A binder for this site on the DUF2188 domain-containing protein from Spirochaetia had to suit a chemically mixed surface. Phenylalanine and leucine side chains lay among arginines, acidic residues and small polar groups, so covering the nonpolar parts also meant accommodating charges that are costly to remove from water. The binder was a nanobody (VHH), and residues are numbered sequentially along each chain, without an antibody numbering scheme. All structures and binding effects described here were computed rather than measured, and may be mistaken.

Target sequence: MSYTIWRVGQDGESFQLSNMGSTANKERAMEKVRNLNERLHQSEPNTTDRFVVRDASGKEMKPGA

Starting nanobody: QVQLVETGGGLVQPGGSLRLSCTASGFSVEFSNMNWVRQAPGKGLEWLSLIEALSTTTSYADSVKGRFTISRDNAKNTLYLQMNSLQPDDTAVYFCARSWSDNPTPADFGKMHWGQGTQVTVSS

Predicted complex (target, then binder):
């Protein structure tokens, strides 16, 4: 299973962080996203954007699931 | 409020160099796909270069590859374009812009956040 990291915006816009590649390790991908979201919200405290993990089918992974 | 302000334009002789700066406010250049785009007199917008969010990965239009270098300083929230070997047909207004796509096309230009532009004139 391949997991990738994405930035998702308010209007349904998203882009993959292709420089971060893909991984089979869901938990490691979720840890990276948690860190990225902390940094994003410190830099842009009013943003509604978020980083997420998607599986190969494009399904967004939920924290703790 | 998102704002982009370009500086560093001017008059330069053919073969010369300039460095453009773009200072951002209201968002982080580190977390954004950032672009340089130019508009020559009487011409449409020409995409030149992009640096990817959270990366040193860059891309360039063939017309500037090897002569122009995009970079950023995340601590200063500033994007740069180093322009070398300038020629008269590089004369244009140069814009920095924030895009969603890491490979924007002209269809994406209306969705980007634009600076006001800085004039570069290459003339002997």

In the starting model, the binder's CDR1 reached target Arg7 and the region from Arg39 to Glu44, while CDR2 lay along target Phe15 to Asn19. From CDR3, Trp100 spread over target Arg7 to Gly9, Glu13 to Phe15, and Asp49. Each variant was compared with the baseline, meaning the best design up to that point.

The S28H mutation changed a CDR1 serine that rested against target Glu44 and made a backbone hydrogen bond to it. Once it was introduced, the nanobody became a weaker binder in the prediction, and serine was retained. The variant could not be placed on the target with confidence, so its contacts were unknown. An imidazole ring may have been too bulky for the close approach that serine allowed.

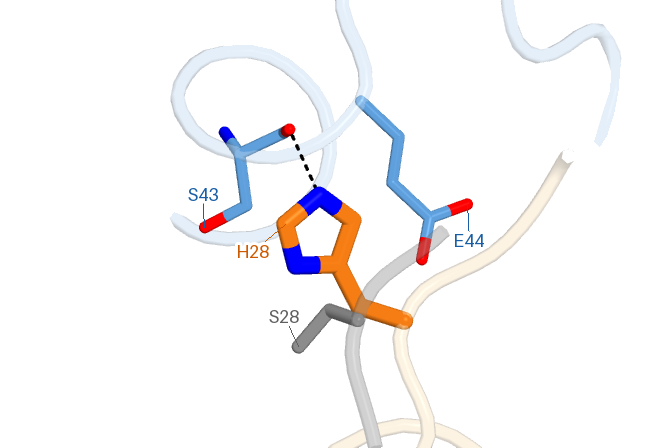
S28H beside target Ser43 and Glu44, with the old side chain in gray, the new one in orange and target residues in blue. Only one of the repeated predictions is pictured each time, with dashes for its possible hydrogen bonds; a bond that most other predictions lack is treated as absent in the text.

In CDR2, A53K replaced an alanine that touched target Phe15 and hydrogen-bonded through its backbone to target Asn19. Owing to this mutation, the modelled complex weakened greatly, and the baseline stood. No reliable binding geometry emerged. A plausible explanation was that a long, charged side chain fitted poorly where a methyl group had met an aromatic ring.

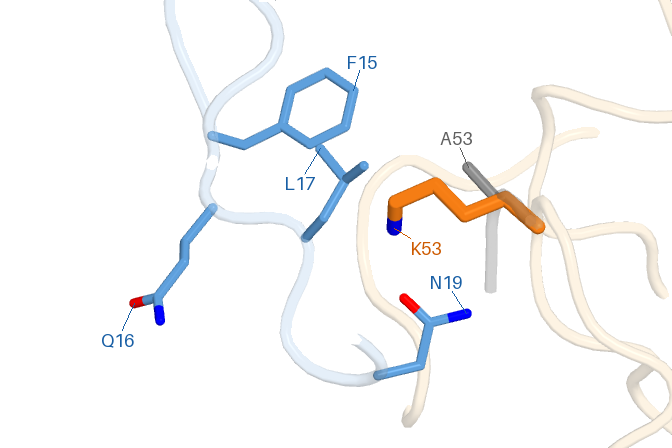
A53K with target Phe15, Gln16, Leu17 and Asn19.

A53Y put a tyrosine in place of the same alanine, next to target Phe15 and Asn19. This variant was classified as affinity-reducing in the prediction and was set aside. Its placement was also uncertain. Since both a charged chain and a neutral ring fared worse than alanine, limited room was the likeliest shared cause.

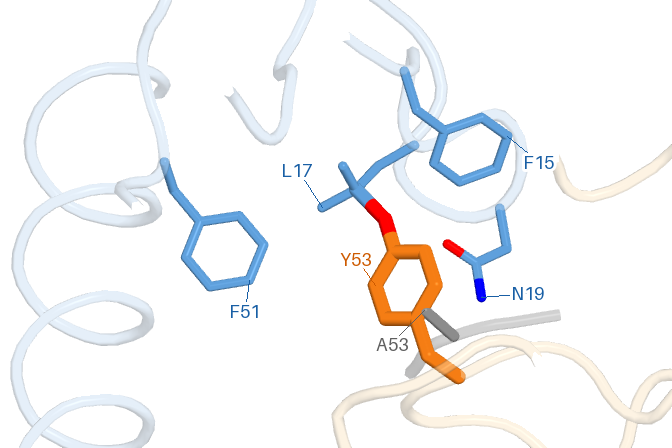
A53Y among target Phe15, Leu17, Asn19 and Phe51.

N33F exchanged a CDR1 asparagine, which lay against target Phe15, for phenylalanine. With the mutation in place, the nanobody was expected to bind more weakly, so the baseline did not change. The model offered no trustworthy pose to inspect. Aromatic rings can pair favorably, but this position may have lacked the space or angle for a large, rigid one.

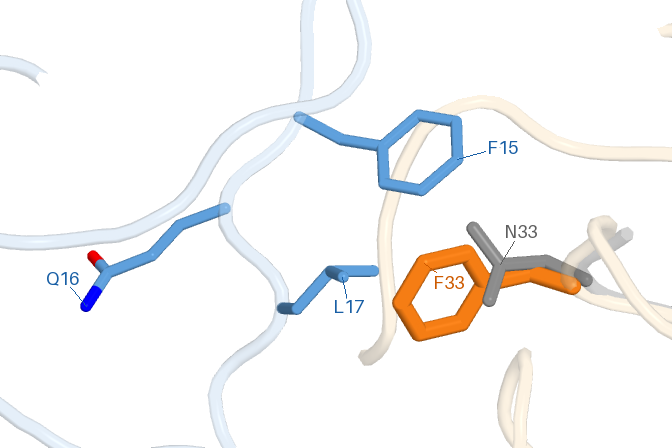
N33F near target Phe15, Gln16 and Leu17.

In CDR3, D102N converted an aspartate that only grazed target Gln16 and Ser18 into its amide. Owing to this change, the predicted complex strengthened greatly, and the variant became the baseline. Asn102 brushed the same residues just as lightly, and binder Trp100 lost its contact with target Asp49, so the contacts did not explain the gain. Possibly a neutral amide was less costly than a carboxylate to shield from water at the edge of the interface.

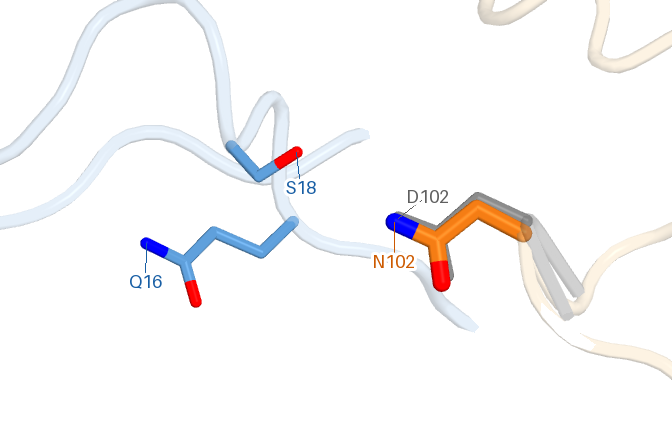
D102N alongside target Gln16 and Ser18.

D108S removed another CDR3 aspartate, one with no consistent target contact. Its computed classification was affinity-reducing, and Asp108 stayed. Ser108 did not engage the target either, although binder Phe27 now met target Glu44 and binder Trp100 regained target Asp49. These additions did not account for the loss. The aspartate may have helped to hold the loop in shape.

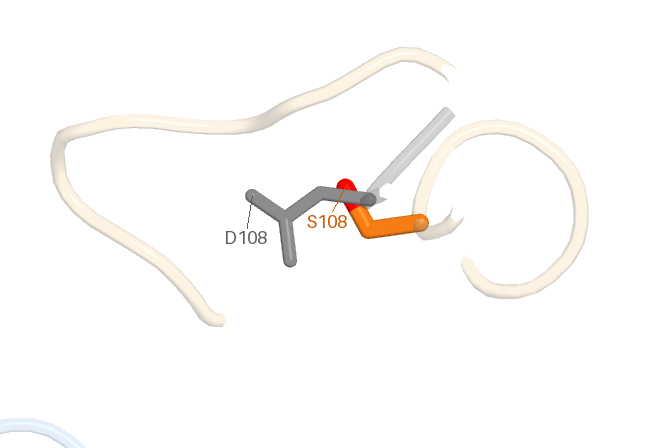
D108S, with no target residue near enough to be drawn.

E52S shortened a CDR2 glutamate that hydrogen-bonded to target Ser18. Once serine was introduced, predicted binding became weaker, and the mutation was dropped. Ser52 made no lasting contact with the target. Elsewhere, binder Trp100 touched target Asp49 and binder Asn102 gained a hydrogen bond to the backbone of target Gln16. Serine was probably too short to reach the glutamate's partner, and the new contacts apparently did not compensate.

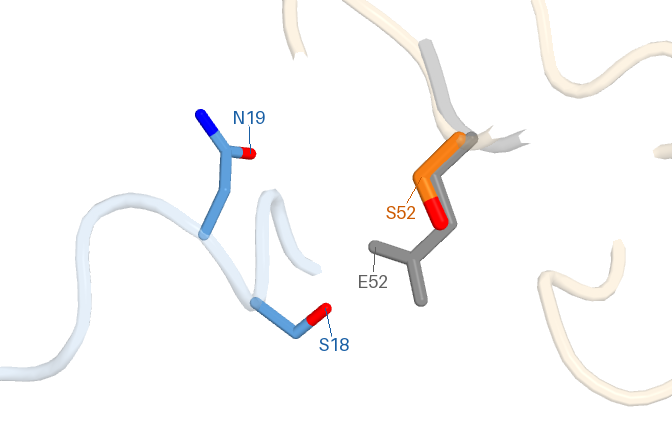
E52S next to target Ser18 and Asn19.

F31L altered a CDR1 phenylalanine that sat against target Arg39, Leu40, Ser43 and Phe51, with a backbone hydrogen bond to target Arg7. As a result, the modelled complex strengthened, and F31L joined D102N in the baseline. Leu31 kept the hydrogen bond and the packing against Arg39 and Leu40, while binder Phe27 gained contact with target Glu44. Although leucine touched less of the target, its smaller, more flexible side chain may have let the loop settle more comfortably.

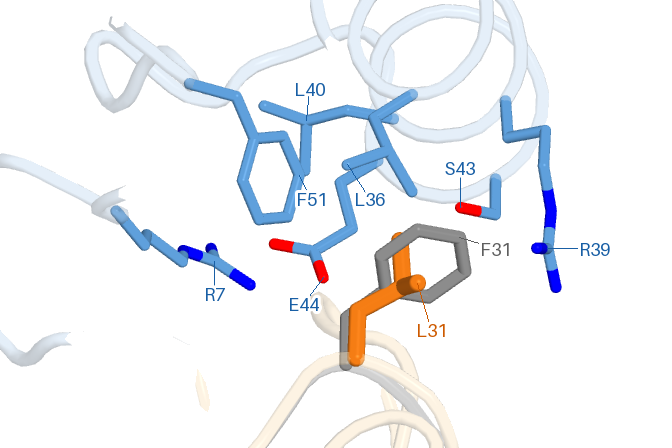
F31L amid target Arg7, Leu36, Arg39, Leu40, Ser43, Glu44 and Phe51.

N33L placed leucine at the CDR1 position where asparagine contacted target Phe15. The prediction classed this variant as affinity-enhancing, and it was carried forward. Leu33 also lay against Phe15, while binder Leu54 lost contact with target Leu36 and Phe51. Leucine is close to asparagine in size, so it probably gave the ring a nonpolar partner without the bulk that phenylalanine had brought.

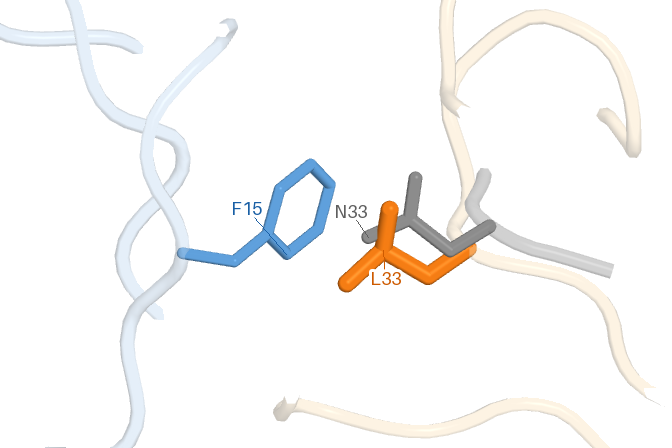
N33L and target Phe15.

K111R exchanged one basic CDR3 residue for another, where lysine formed a salt bridge with target Glu13. Once arginine was introduced, the nanobody was predicted to bind neither more tightly nor more weakly, and lysine was kept. Arg111 made the same salt bridge, suggesting that either positive group could serve.

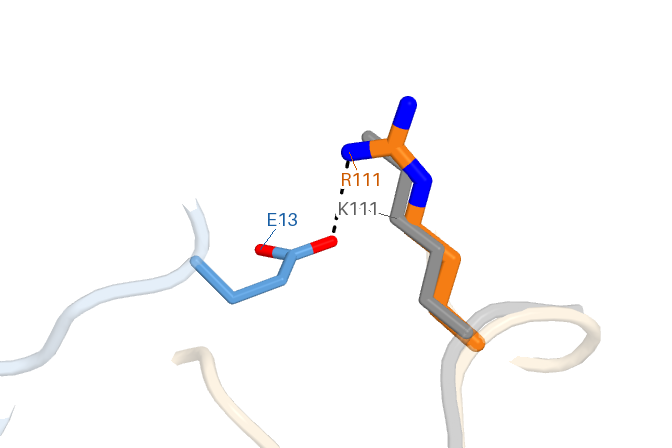
K111R facing target Glu13.

S55F enlarged a CDR2 serine that touched target Asn19. With this mutation, the computed complex stayed about as stable as before, leaving the baseline unchanged. Phe55 reached target Met20 as well as Asn19, and binder Leu54 regained target Leu36. However, the hydrogen bonds from binder Glu52 to target Ser18 and from the Leu54 backbone to Asn19 disappeared. Added packing and lost polar bonds may have cancelled out.

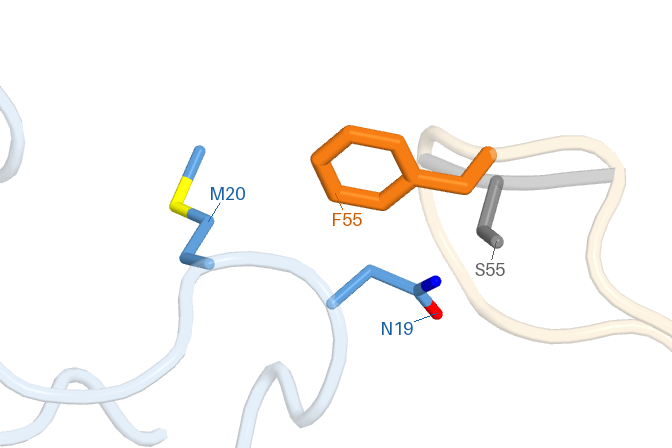
S55F by target Asn19 and Met20.

L54S replaced the CDR2 leucine that leaned on target Leu17 and made a backbone hydrogen bond to target Asn19. The variant fell into the affinity-reducing class by prediction and was not adopted. Ser54 preserved the hydrogen bond but no longer contacted Leu17, which pointed to lost hydrophobic packing as the cause.

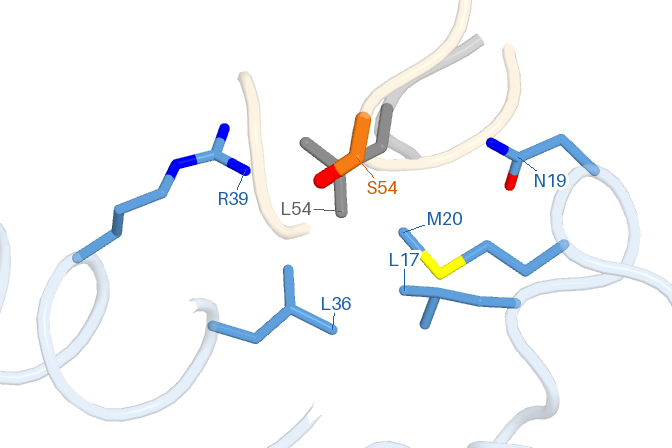
L54S with target Leu17, Asn19, Met20, Leu36 and Arg39.

E30I substituted isoleucine for the CDR1 glutamate that formed a salt bridge with target Arg39. After this mutation, expected binding was about the same, and Glu30 remained. Ile30 only skimmed the arginine. The salt bridge may have contributed little overall, as often happens when water competes for both charges.

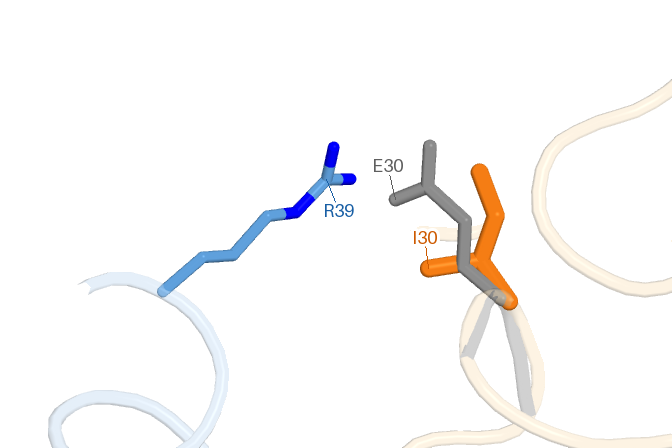
E30I opposite target Arg39.

S32T added a methyl group to a CDR1 serine in marginal contact with target Arg7, Phe15 and Glu44. The mutation left the modelled complex about as strong as before and was not carried forward. Thr32 lightly touched Arg7 and Phe15, and binder Arg98 gained a salt bridge with target Asp49 without evident benefit. The position seemed to tolerate a small, neutral addition.

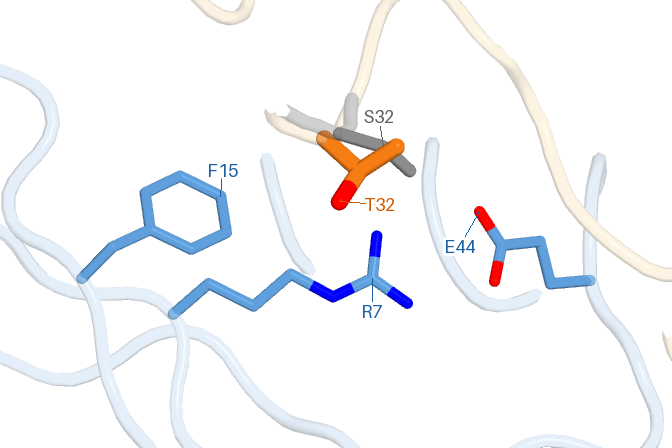
S32T near target Arg7, Phe15 and Glu44.

S28F put phenylalanine in place of the CDR1 serine that met target Glu44 through packing and a backbone hydrogen bond. Its predicted classification was affinity-reducing, so the baseline held. Phe28 rested on target Ser43 instead and gave up the interactions with Glu44, which formed a salt bridge with binder Arg98. Together with the histidine variant, this suggested that a ring here disturbed the loop's fit against Glu44.

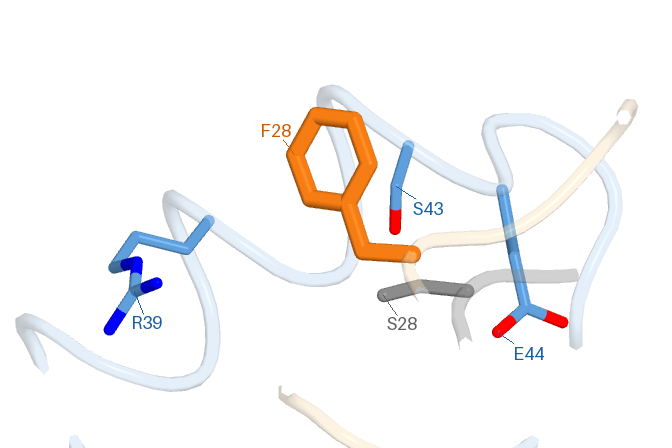
S28F beside target Arg39, Ser43 and Glu44.

S32K introduced lysine where the CDR1 serine had just brushed target Arg7, Phe15 and Glu44. Once it was present, the nanobody became a weaker binder in the model, and serine was retained. Lys32 pressed against Arg7, bringing like charges together. Binder Arg98 was no longer close to that arginine, and binder Ser28 lost its packing against Glu44. Repulsion was a likely cause, given that neutral threonine had been tolerated, though lysine's length may also have mattered.

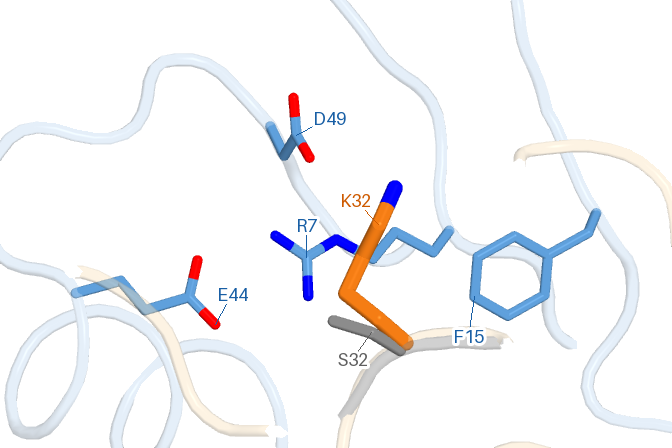
S32K among target Arg7, Phe15, Glu44 and Asp49.

The best design overall combined D102N, F31L and N33L. It was predicted to bind far better than the starting nanobody, and its interface was modelled with confidence.

Final nanobody: QVQLVETGGGLVQPGGSLRLSCTASGFSVELSLMNWVRQAPGKGLEWLSLIEALSTTTSYADSVKGRFTISRDNAKNTLYLQMNSLQPDDTAVYFCARSWSNNPTPADFGKMHWGQGTQVTVSS

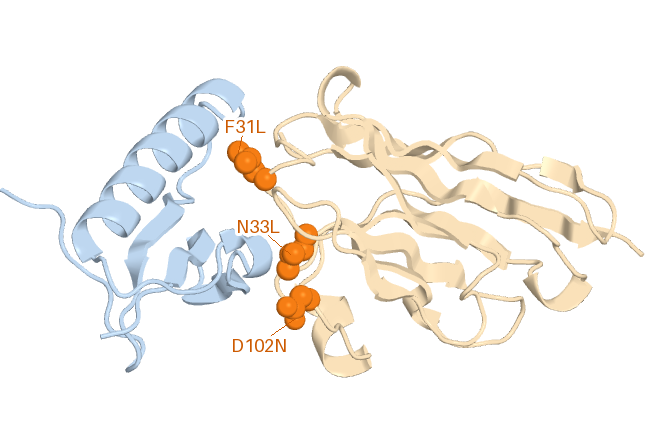
The whole final complex, with the target in pale blue, the binder in pale orange and the side chains changed by F31L, N33L and D102N as orange spheres.

Overall, the predictions favored moderately sized aliphatic side chains on the target's nonpolar surface. In the final model, binder Leu31 covered target Arg39, Leu40 and Phe51, binder Leu33 and the small Ala53 met target Phe15, and binder Leu54 lay on target Leu17. The binder's Trp100 spanned the target's strands, though its contribution was never tested by mutation.

Around these, the predictions favored a small serine at binder position 28 against target Glu44, a glutamate at 52 long enough to reach target Ser18, a neutral amide at 102, and an aspartate at 108 despite its lack of steady contact. Either lysine or arginine at binder position 111 suited target Glu13, and positions 30 and 55 tolerated the nonpolar replacements tried. The changes to avoid in the binder, as far as the models indicated, were rings at 28 or 33, large side chains at 53, shortening 52 or 54 to serine, and a long, positive side chain at 32 beside target Arg7.